# Side-chain replacements in a nanobody directed at ribosomal protein bS20

The starting design was a nanobody (VHH) modelled against a helical face of bS20, a protein of the small ribosomal subunit in bacteria. All structures and binding effects described here were computed, and none was measured.

Target sequence: MPNLKSSKKRARQAIKRTAYNRYWRKTMKTYIKKARKAILAGNLEEARKLVYDAQRMIDKVASKGVIHKREAARRKSRIMGMLAKAEKSMAQTQE

Starting nanobody: QVQLQESGGGLVQAGGSLRLSCAASGNTKRLAIMGWYRQAPGKEREFVAAIFLGGDTFYADSVKGRFTISRDNAKNTVYLQMNSLKPEDTAVYYCASFALDYWGQGTQVTVSS

A model of the two together, with the target as the first chain:
Amino acid sequence: MPNLKSSKKRARQAIKRTAYNRYWRKTMKTYIKKARKAILAGNLEEARKLVYDAQRMIDKVASKGVIHKREAARRKSRIMGMLAKAEKSMAQTQE
Amino acid sequence: QVQLQESGGGLVQAGGSLRLSCAASGNTKRLAIMGWYRQAPGKEREFVAAIFLGGDTFYADSVKGRFTISRDNAKNTVYLQMNSLKPEDTAVYYCASFALDYWGQGTQVTVSS
Repeated sequence: MPNLKSSKKRARQAIKRTAYNRYWRKTMKTYIKKARKAILAGNLEEARKLVYDAQRMIDKVASKGVIHKREAARRKSRIMGMLAKAEKSMAQTQE
Repeated sequence: QVQLQESGGGLVQAGGSLRLSCAASGNTKRLAIMGWYRQAPGKEREFVAAIFLGGDTFYADSVKGRFTISRDNAKNTVYLQMNSLKPEDTAVYYCASFALDYWGQGTQVTVSS
């Protein structure tokens, strides 16, 4: 078993790392939620802006090591795809 | 303006199925995006599924593969087929339309273990 001093240090670092990861994952999810809300509302100008912001935040969170590159790619692909579907649908209702 | 009326909720055992309906009336010609949200007690409303006028669908990860959203444009009705129901699916389900300003009153779905 590790000594008490080494175990205490690892416990403190784990707490800090867990809080760091939770913060950045929550922040990323907030950006994605805002973008999704604008897409579903049909506010395409705002949706494009918020999707751009969400893509940047997803990449930022991945660069911090909080999520894997594959998760980042999946989340960006999903939100971009959702925007594309909304733009297609709104063009149909504008006719 | 649009009016939305949900139906089809109820009590079902885990593993069971329910089909929710949402009938839209009023100025429905240009309803591009319809969706379902749900709210469990003490939680915020969460997105469940959306269907676009062209037929494309989008699902929350928690329901993908178990729930199917569809629409009948002739009847101005949106459906949510819910299969393999779990107790965590227990919530009030709301039909929603364009701009989220058009909401139904909700229908209760209760899944017992």

Numbering runs sequentially along each chain and follows no antibody scheme. CDR2 supplied much of the starting interface: F52 lay against target K85, A86 and S89, F58 against R78 and M82, and D56 against K85, while the backbones of T57 and Y59 hydrogen-bonded to K85 and R78, respectively. In CDR1, A32 touched target T93, and I33 met L40 and A86.

Framework residue F47 rested on target R36, L40 and M82. Salt bridges joined binder E44 to target K33 and binder D61 to target R74 and R78, although binder K64 also put a like charge near R78. Each variant was built on, and compared with, the best design so far, called the incumbent.

## 1. R30N+F58L

Computed binding went down with R30N+F58L. Binder R30, in CDR1, had made no lasting contact, whereas the F58 ring had covered target R78 and M82. The variant could not be placed reliably, so its new contacts were unknown, but trading that ring for a smaller leucine was the likelier cause.

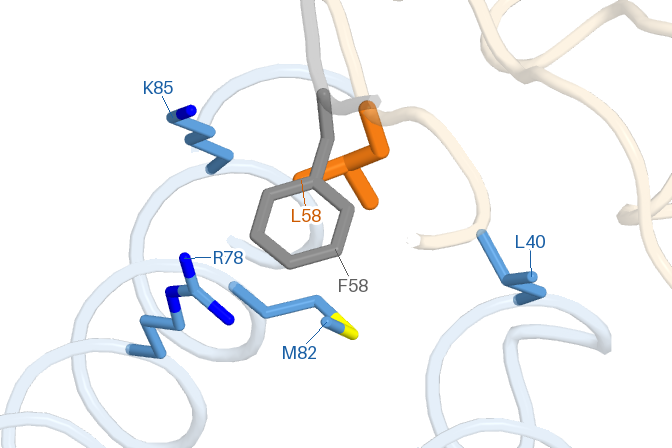
F58L beside target L40, R78, M82 and K85, with the old side chain in gray, the new one in orange and target residues in blue. The close-ups each come from a single predicted structure, whose polar contacts are dashed; a bond that most other predictions lack is treated as absent in the text.

## 2. I33H+T57M+L100F

I33H+T57M+L100F also lowered computed binding, and gave no dependable pose. Binder I33 had occupied a nonpolar spot at target L40 and A86, which may have suited the more polar histidine poorly. T57 had bonded to target K85 through its backbone, and L100 in CDR3 had lacked a steady partner. The three effects could not be separated.

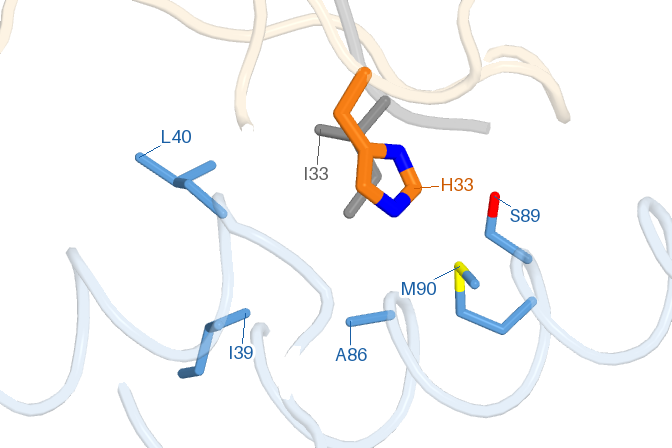
I33H with target I39, L40, A86, S89 and M90.

## 3. F52L

F52L left computed binding about level, and the incumbent stayed. Leucine kept the ring's contacts with target K85 and S89 but not A86. Binder A32 and A99 gained contact with target M90, and D56 formed a salt bridge with K85. Against this, binder E44, T57 and F58 lost their respective links to K33, K85 and R78. A smaller hydrophobic side chain thus seemed tolerable here, with gains and losses roughly cancelling.

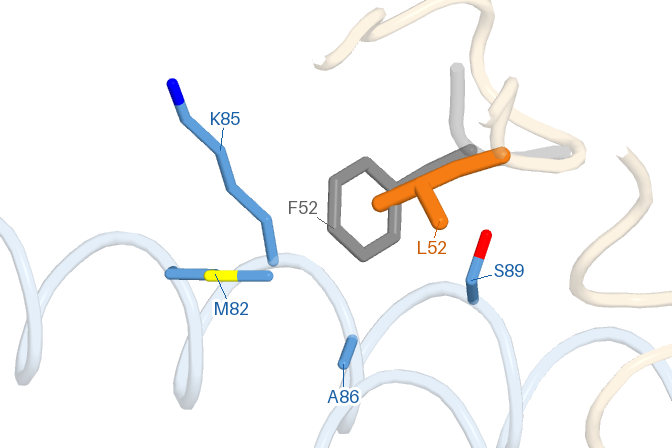
F52L among target M82, K85, A86 and S89.

## 4. R30T+A32Y

With R30T+A32Y, both in CDR1, computed binding fell. Only A32 had been in steady contact, at target T93, and the variant's placement was uncertain. A rigid, hydroxyl-tipped tyrosine may have fitted badly near the end of the target helix, but neither replacement was tested alone.

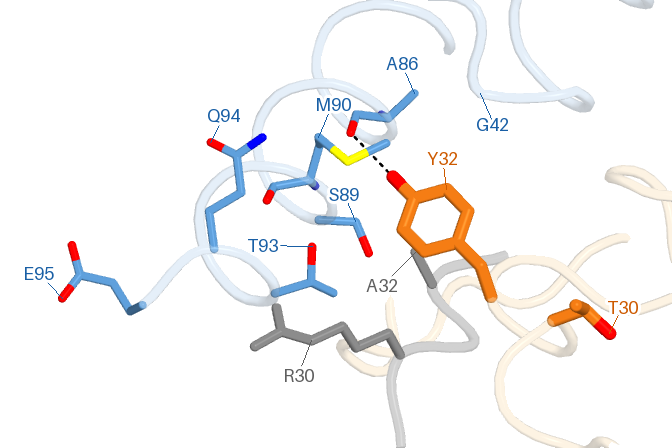
A32Y and R30T, shown with target residues including G42, S89, M90 and T93.

## 5. F52S

F52S sent computed binding down sharply. The phenylalanine had spanned target K85, A86 and S89, and with serine no convincing complex emerged. Since leucine had been tolerated, the result suggested that this CDR2 position needed nonpolar bulk against the helix, which a short polar side chain could not supply.

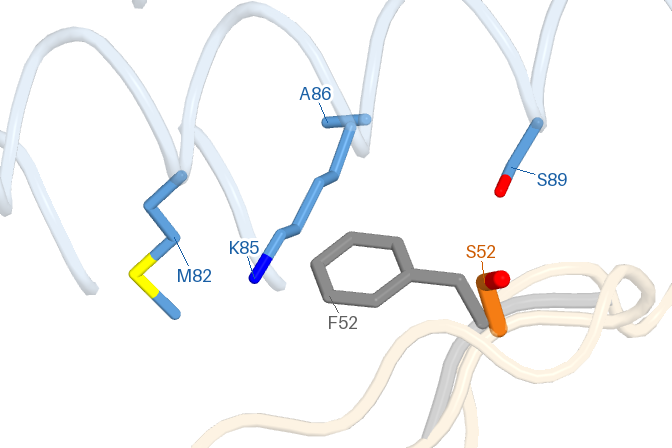
F52S with target M82, K85, A86 and S89, the variant overlaid on the earlier design's pose.

## 6. F58L

Computed binding dropped with F58L alone, and the pose was again unresolved. This replacement was therefore enough to cause a loss without R30N. A flat ring offers a broad surface to arginine and methionine side chains, and branched leucine probably covered target R78 and M82 less well.

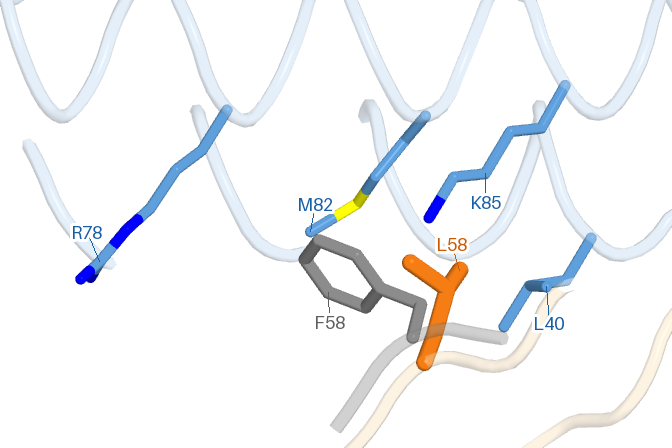
F58L next to target L40, R78, M82 and K85.

## 7. R30T+G54Q

R30T+G54Q made little difference to computed binding and was not kept. Binder position 30 stayed off the interface. In CDR2, G54 had only grazed target S89 and Q92, while glutamine lay against K88 and S89 and hydrogen-bonded to the K85 backbone. Binder T28 also reached target T93, and the A32 backbone bonded to S89. The contacts did not explain why these additions brought no gain. The tolerance of R30T here did point toward A32Y as the trouble in variant 4.

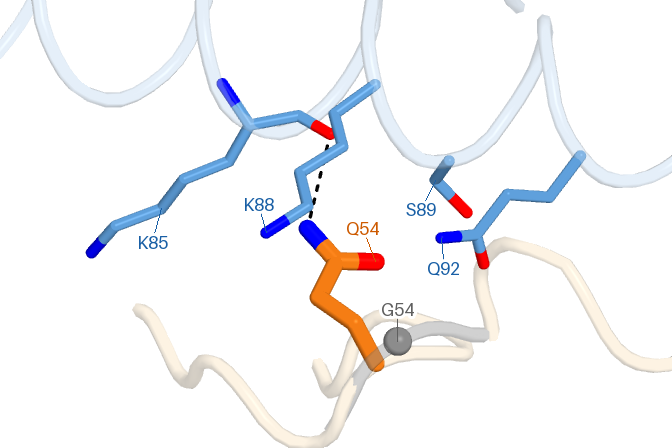
G54Q alongside target K85, K88, S89 and Q92.

## 8. A32V

Computed binding went up with A32V, and this variant became the incumbent. Alanine had touched only target T93, whereas valine also reached S89, one helical turn away. Its extra methyl groups probably filled space between CDR1 and the helix without burying a polar group.

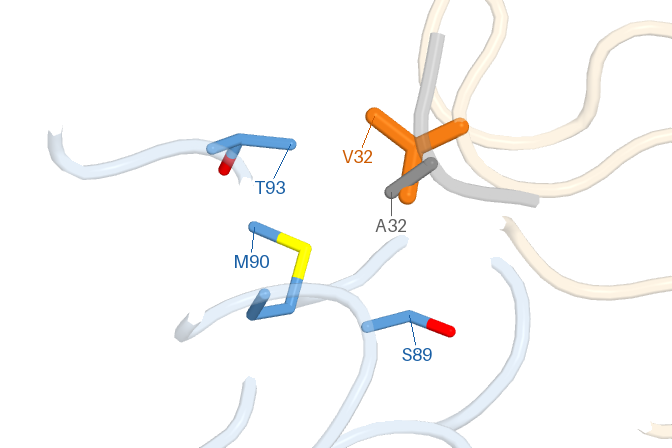
A32V facing target S89, M90 and T93.

## 9. F52S+D56V+F58L

A steep fall in computed binding followed F52S+D56V+F58L. In the new incumbent, F52 had contacted target M82, K85, A86 and S89, and F58 had covered R78 and M82. Binder D56 had leaned on target K85 and paired with the charge of K88. No trustworthy pose remained after the change. Both ring replacements had already been harmful singly, so any further cost of removing the aspartate's charge could not be judged.

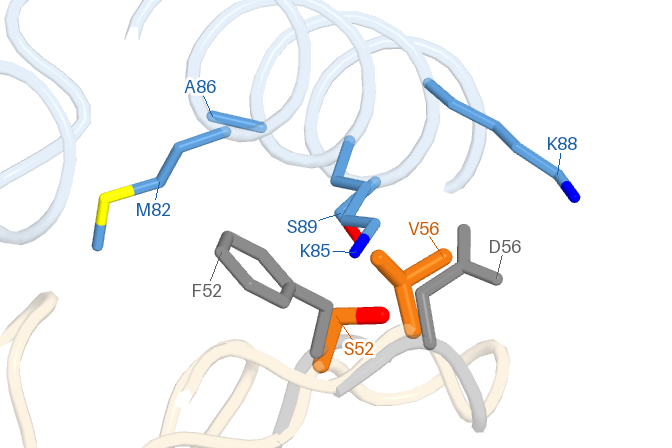
D56V and F52S with target M82, K85, A86, K88 and S89, the variant superimposed on the earlier design's pose.

## 10. F52W

F52W reduced computed binding greatly and left the complex poorly defined. Tryptophan preserved aromatic character, but its fused rings were probably too large for the space that phenylalanine had filled among target M82, K85, A86 and S89. Together with the leucine and serine results, this implied a preference for a hydrophobic side chain of limited size.

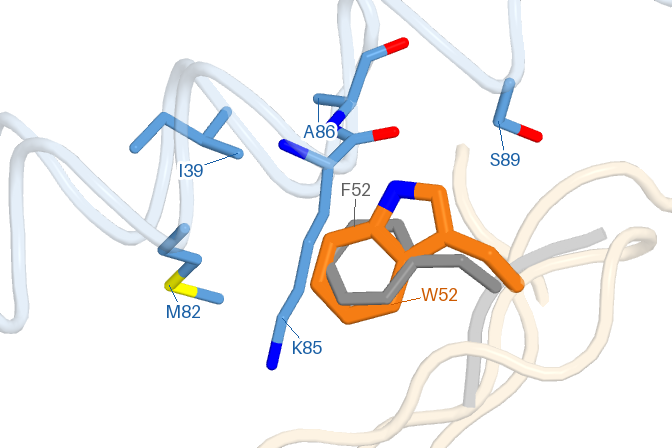
F52W amid target I39, M82, K85, A86 and S89.

## 11. L53I+F58Y+F98N

Computed binding went far down with L53I+F58Y+F98N. Beforehand, the binder's L53 backbone had hydrogen-bonded to target S89, F58 had lain on R78 and M82, and F98 in CDR3 had touched L40. Isoleucine branches close to the backbone and might have strained CDR2, while asparagine removed nonpolar surface from CDR3. With no reliable pose, the loss could not be assigned to any one replacement.

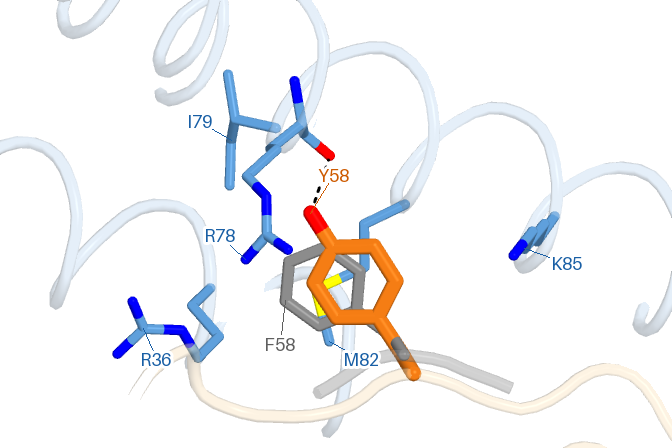
F58Y near target R36, R78, I79, M82 and K85.

## 12. V32A+F98D+A99G

The combination V32A+F98D+A99G took computed binding down. Binder position 32 exchanged target T93 for M90 while keeping S89. D98 merely brushed target A41, where F98 had rested on L40. G99 made a backbone-to-backbone hydrogen bond with target A41, which alanine had scarcely reached.

Elsewhere, binder L100 gained contact with target A41 and D56 a salt bridge with K85, but F47 lost R36, and F52 and L53 both lost their links to S89. Undoing the favorable valine and removing a ring plausibly outweighed the new polar contacts.

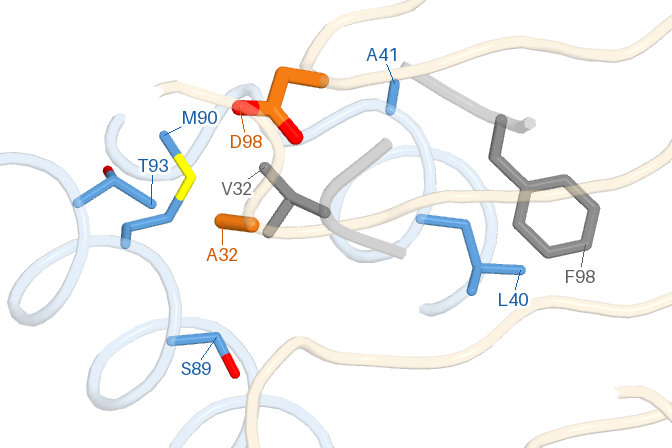
V32A and F98D with target L40, A41, S89, M90 and T93.

## 13. G54L+F58Y

G54L+F58Y raised computed binding, and both replacements joined V32 in the incumbent. Where glycine had only skimmed target Q92, L54 lay across K88, S89 and Q92 and bonded to S89 through its backbone. Its neighbor L53 also gained target Q92. Y58 kept target M82 but not R78, and binder F47, F52 and D56 lost their respective contacts with R36, S89 and K88.

Leucine can cover the hydrocarbon stems of lysine and glutamine, which made it a plausible source of the gain, although it was not isolated. Tyrosine at position 58 was evidently acceptable in this setting, despite its presence in variant 11.

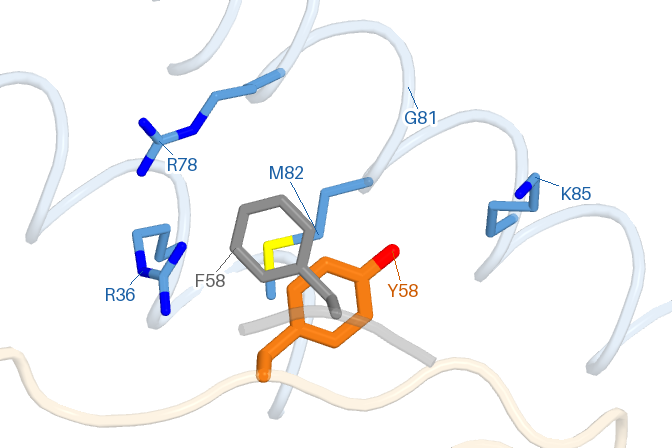
F58Y with target R36, R78, G81, M82 and K85.

## 14. Y58D

Computed binding declined with Y58D. Aspartate still touched target M82 and added a salt bridge with K85. Binder D56 regained its bridge with target K88 and F47 gained R36 and M82, while F52 lost M82. The contacts alone did not account for the decline. Exposed salt bridges often contribute little, however, and may not have made up for the missing ring.

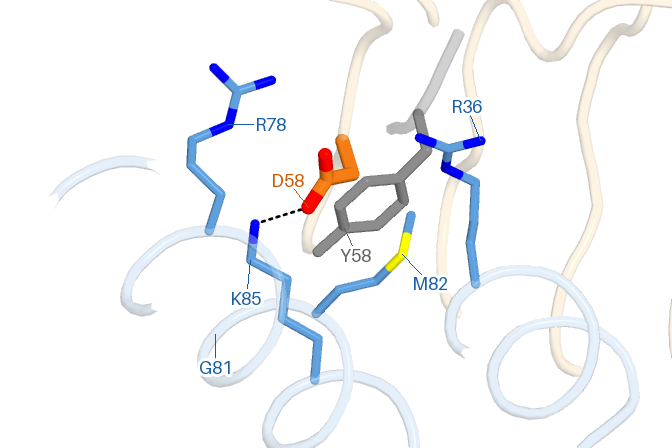
Y58D beside target R36, R78, G81, M82 and K85.

## 15. F52W+D56E

F52W+D56E produced a large drop in computed binding, with no settled pose. F52 had fitted against target M82, K85 and A86, and D56 had both touched K85 and formed a salt bridge with it. Glutamate retained the charge on a longer arm. Tryptophan had been very damaging alone and was the likelier cause, leaving the effect of D56E unknown.

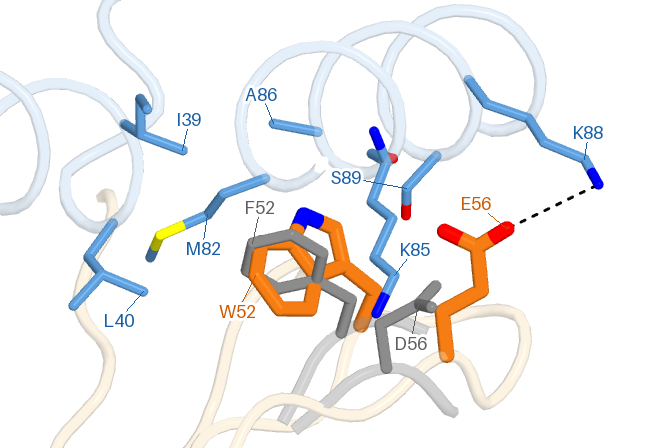
F52W and D56E among target residues including M82, K85, A86, K88 and S89.

## 16. L31F+V32W+F98N

Computed binding rose with L31F+V32W+F98N, and all three were carried forward. V32 had contacted target S89, M90 and T93. W32 gave up T93 but stretched from A86, S89 and M90 to the loop residue G42 and nearby L44. Binder F31 only grazed target T93, where leucine had made no steady contact, and N98 lost the contact that F98 had made with target L40.

The backbones of binder A99 and L100 now hydrogen-bonded to that of target A41. Y58 gained target L40, and F52 lost M82. Tryptophan's broad, largely nonpolar contact was an attractive explanation, but the CDR3 bonds may also have mattered, and no replacement was isolated. Its fit argued that bulk alone had not been the problem with A32Y.

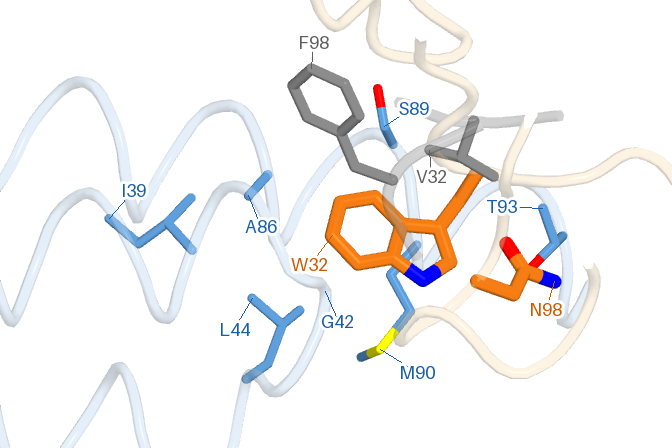
V32W and F98N with target I39, G42, L44, A86, S89, M90 and T93.

## 17. Y58K

With Y58K, computed binding went down steeply. Tyrosine had covered target L40 and M82, whereas the variant adopted a different pose in which lysine touched M90 and hydrogen-bonded to the G42 backbone. A positive, flexible side chain probably suited neither the original nonpolar patch nor the nearby target R78 and K85. Leucine, aspartate and lysine had thus each done worse than a ring here.

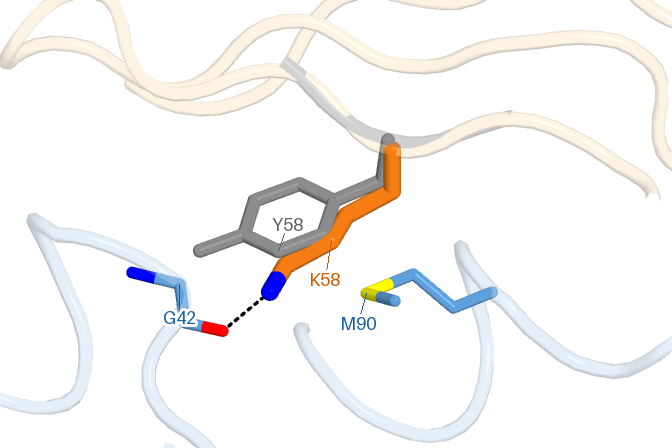
Y58K with target G42 and M90, the old binder overlaid on the new pose.

## 18. L100I

Computed binding was essentially unchanged by L100I, so the incumbent was retained. Isoleucine still touched target A41, but the backbone hydrogen bonds from binder positions 99 and 100 disappeared, and A99 rested against A41 instead. Those bonds therefore seemed either modest in value or replaceable by packing.

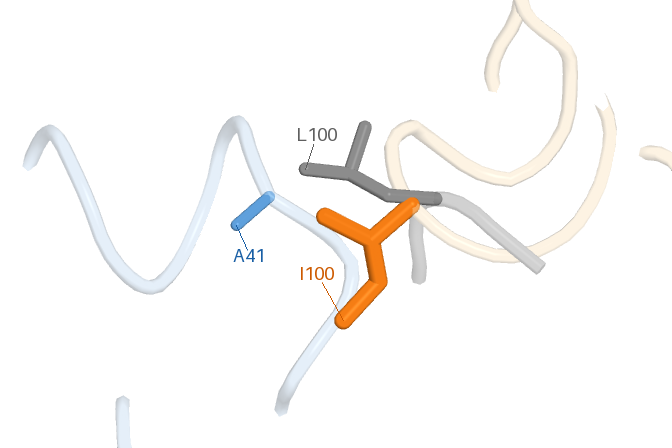
L100I next to target A41.

## The final design and what the target favored

The best design was variant 16, which differed from the start by L31F+A32W+G54L+F58Y+F98N. Its computed binding was far higher than that of the starting nanobody, and its interface was predicted with confidence.

Final nanobody: QVQLQESGGGLVQAGGSLRLSCAASGNTKRFWIMGWYRQAPGKEREFVAAIFLLGDTYYADSVKGRFTISRDNAKNTVYLQMNSLKPEDTAVYYCASNALDYWGQGTQVTVSS

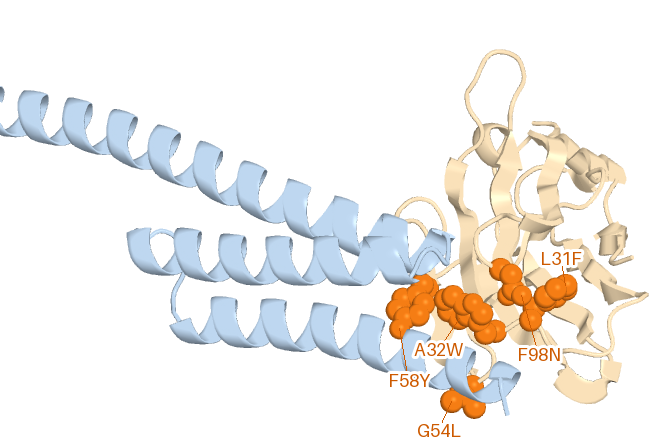
The whole final complex, with the target in pale blue, the binder in pale orange and side chains that differ from the start as orange spheres.

Although bS20 is rich in positive charge, the predictions favored mainly nonpolar coverage of target L40 to L44 and the helical face from M82 to Q92. At binder position 32, valine improved on alanine, and tryptophan bridged both regions in the best design. Position 52 called for phenylalanine or leucine against target K85 and its neighbors, and position 58 for phenylalanine or tyrosine over M82. Leucine at position 54, favored together with Y58, extended the cover to target K88, S89 and Q92. In support, binder I33 and F47 lay on target L40, L53 met S89 and Q92, D56 paired with K85, and CDR3 touched A41.

The predictions argued against serine or tryptophan at binder position 52, and against leucine, aspartate or especially lysine at position 58. Histidine at 33 and tyrosine at 32 were suspect, though tested only in combinations. Added hydrogen bonds and salt bridges did not reliably raise computed binding, and a new charge pair was no substitute for a well-fitted ring.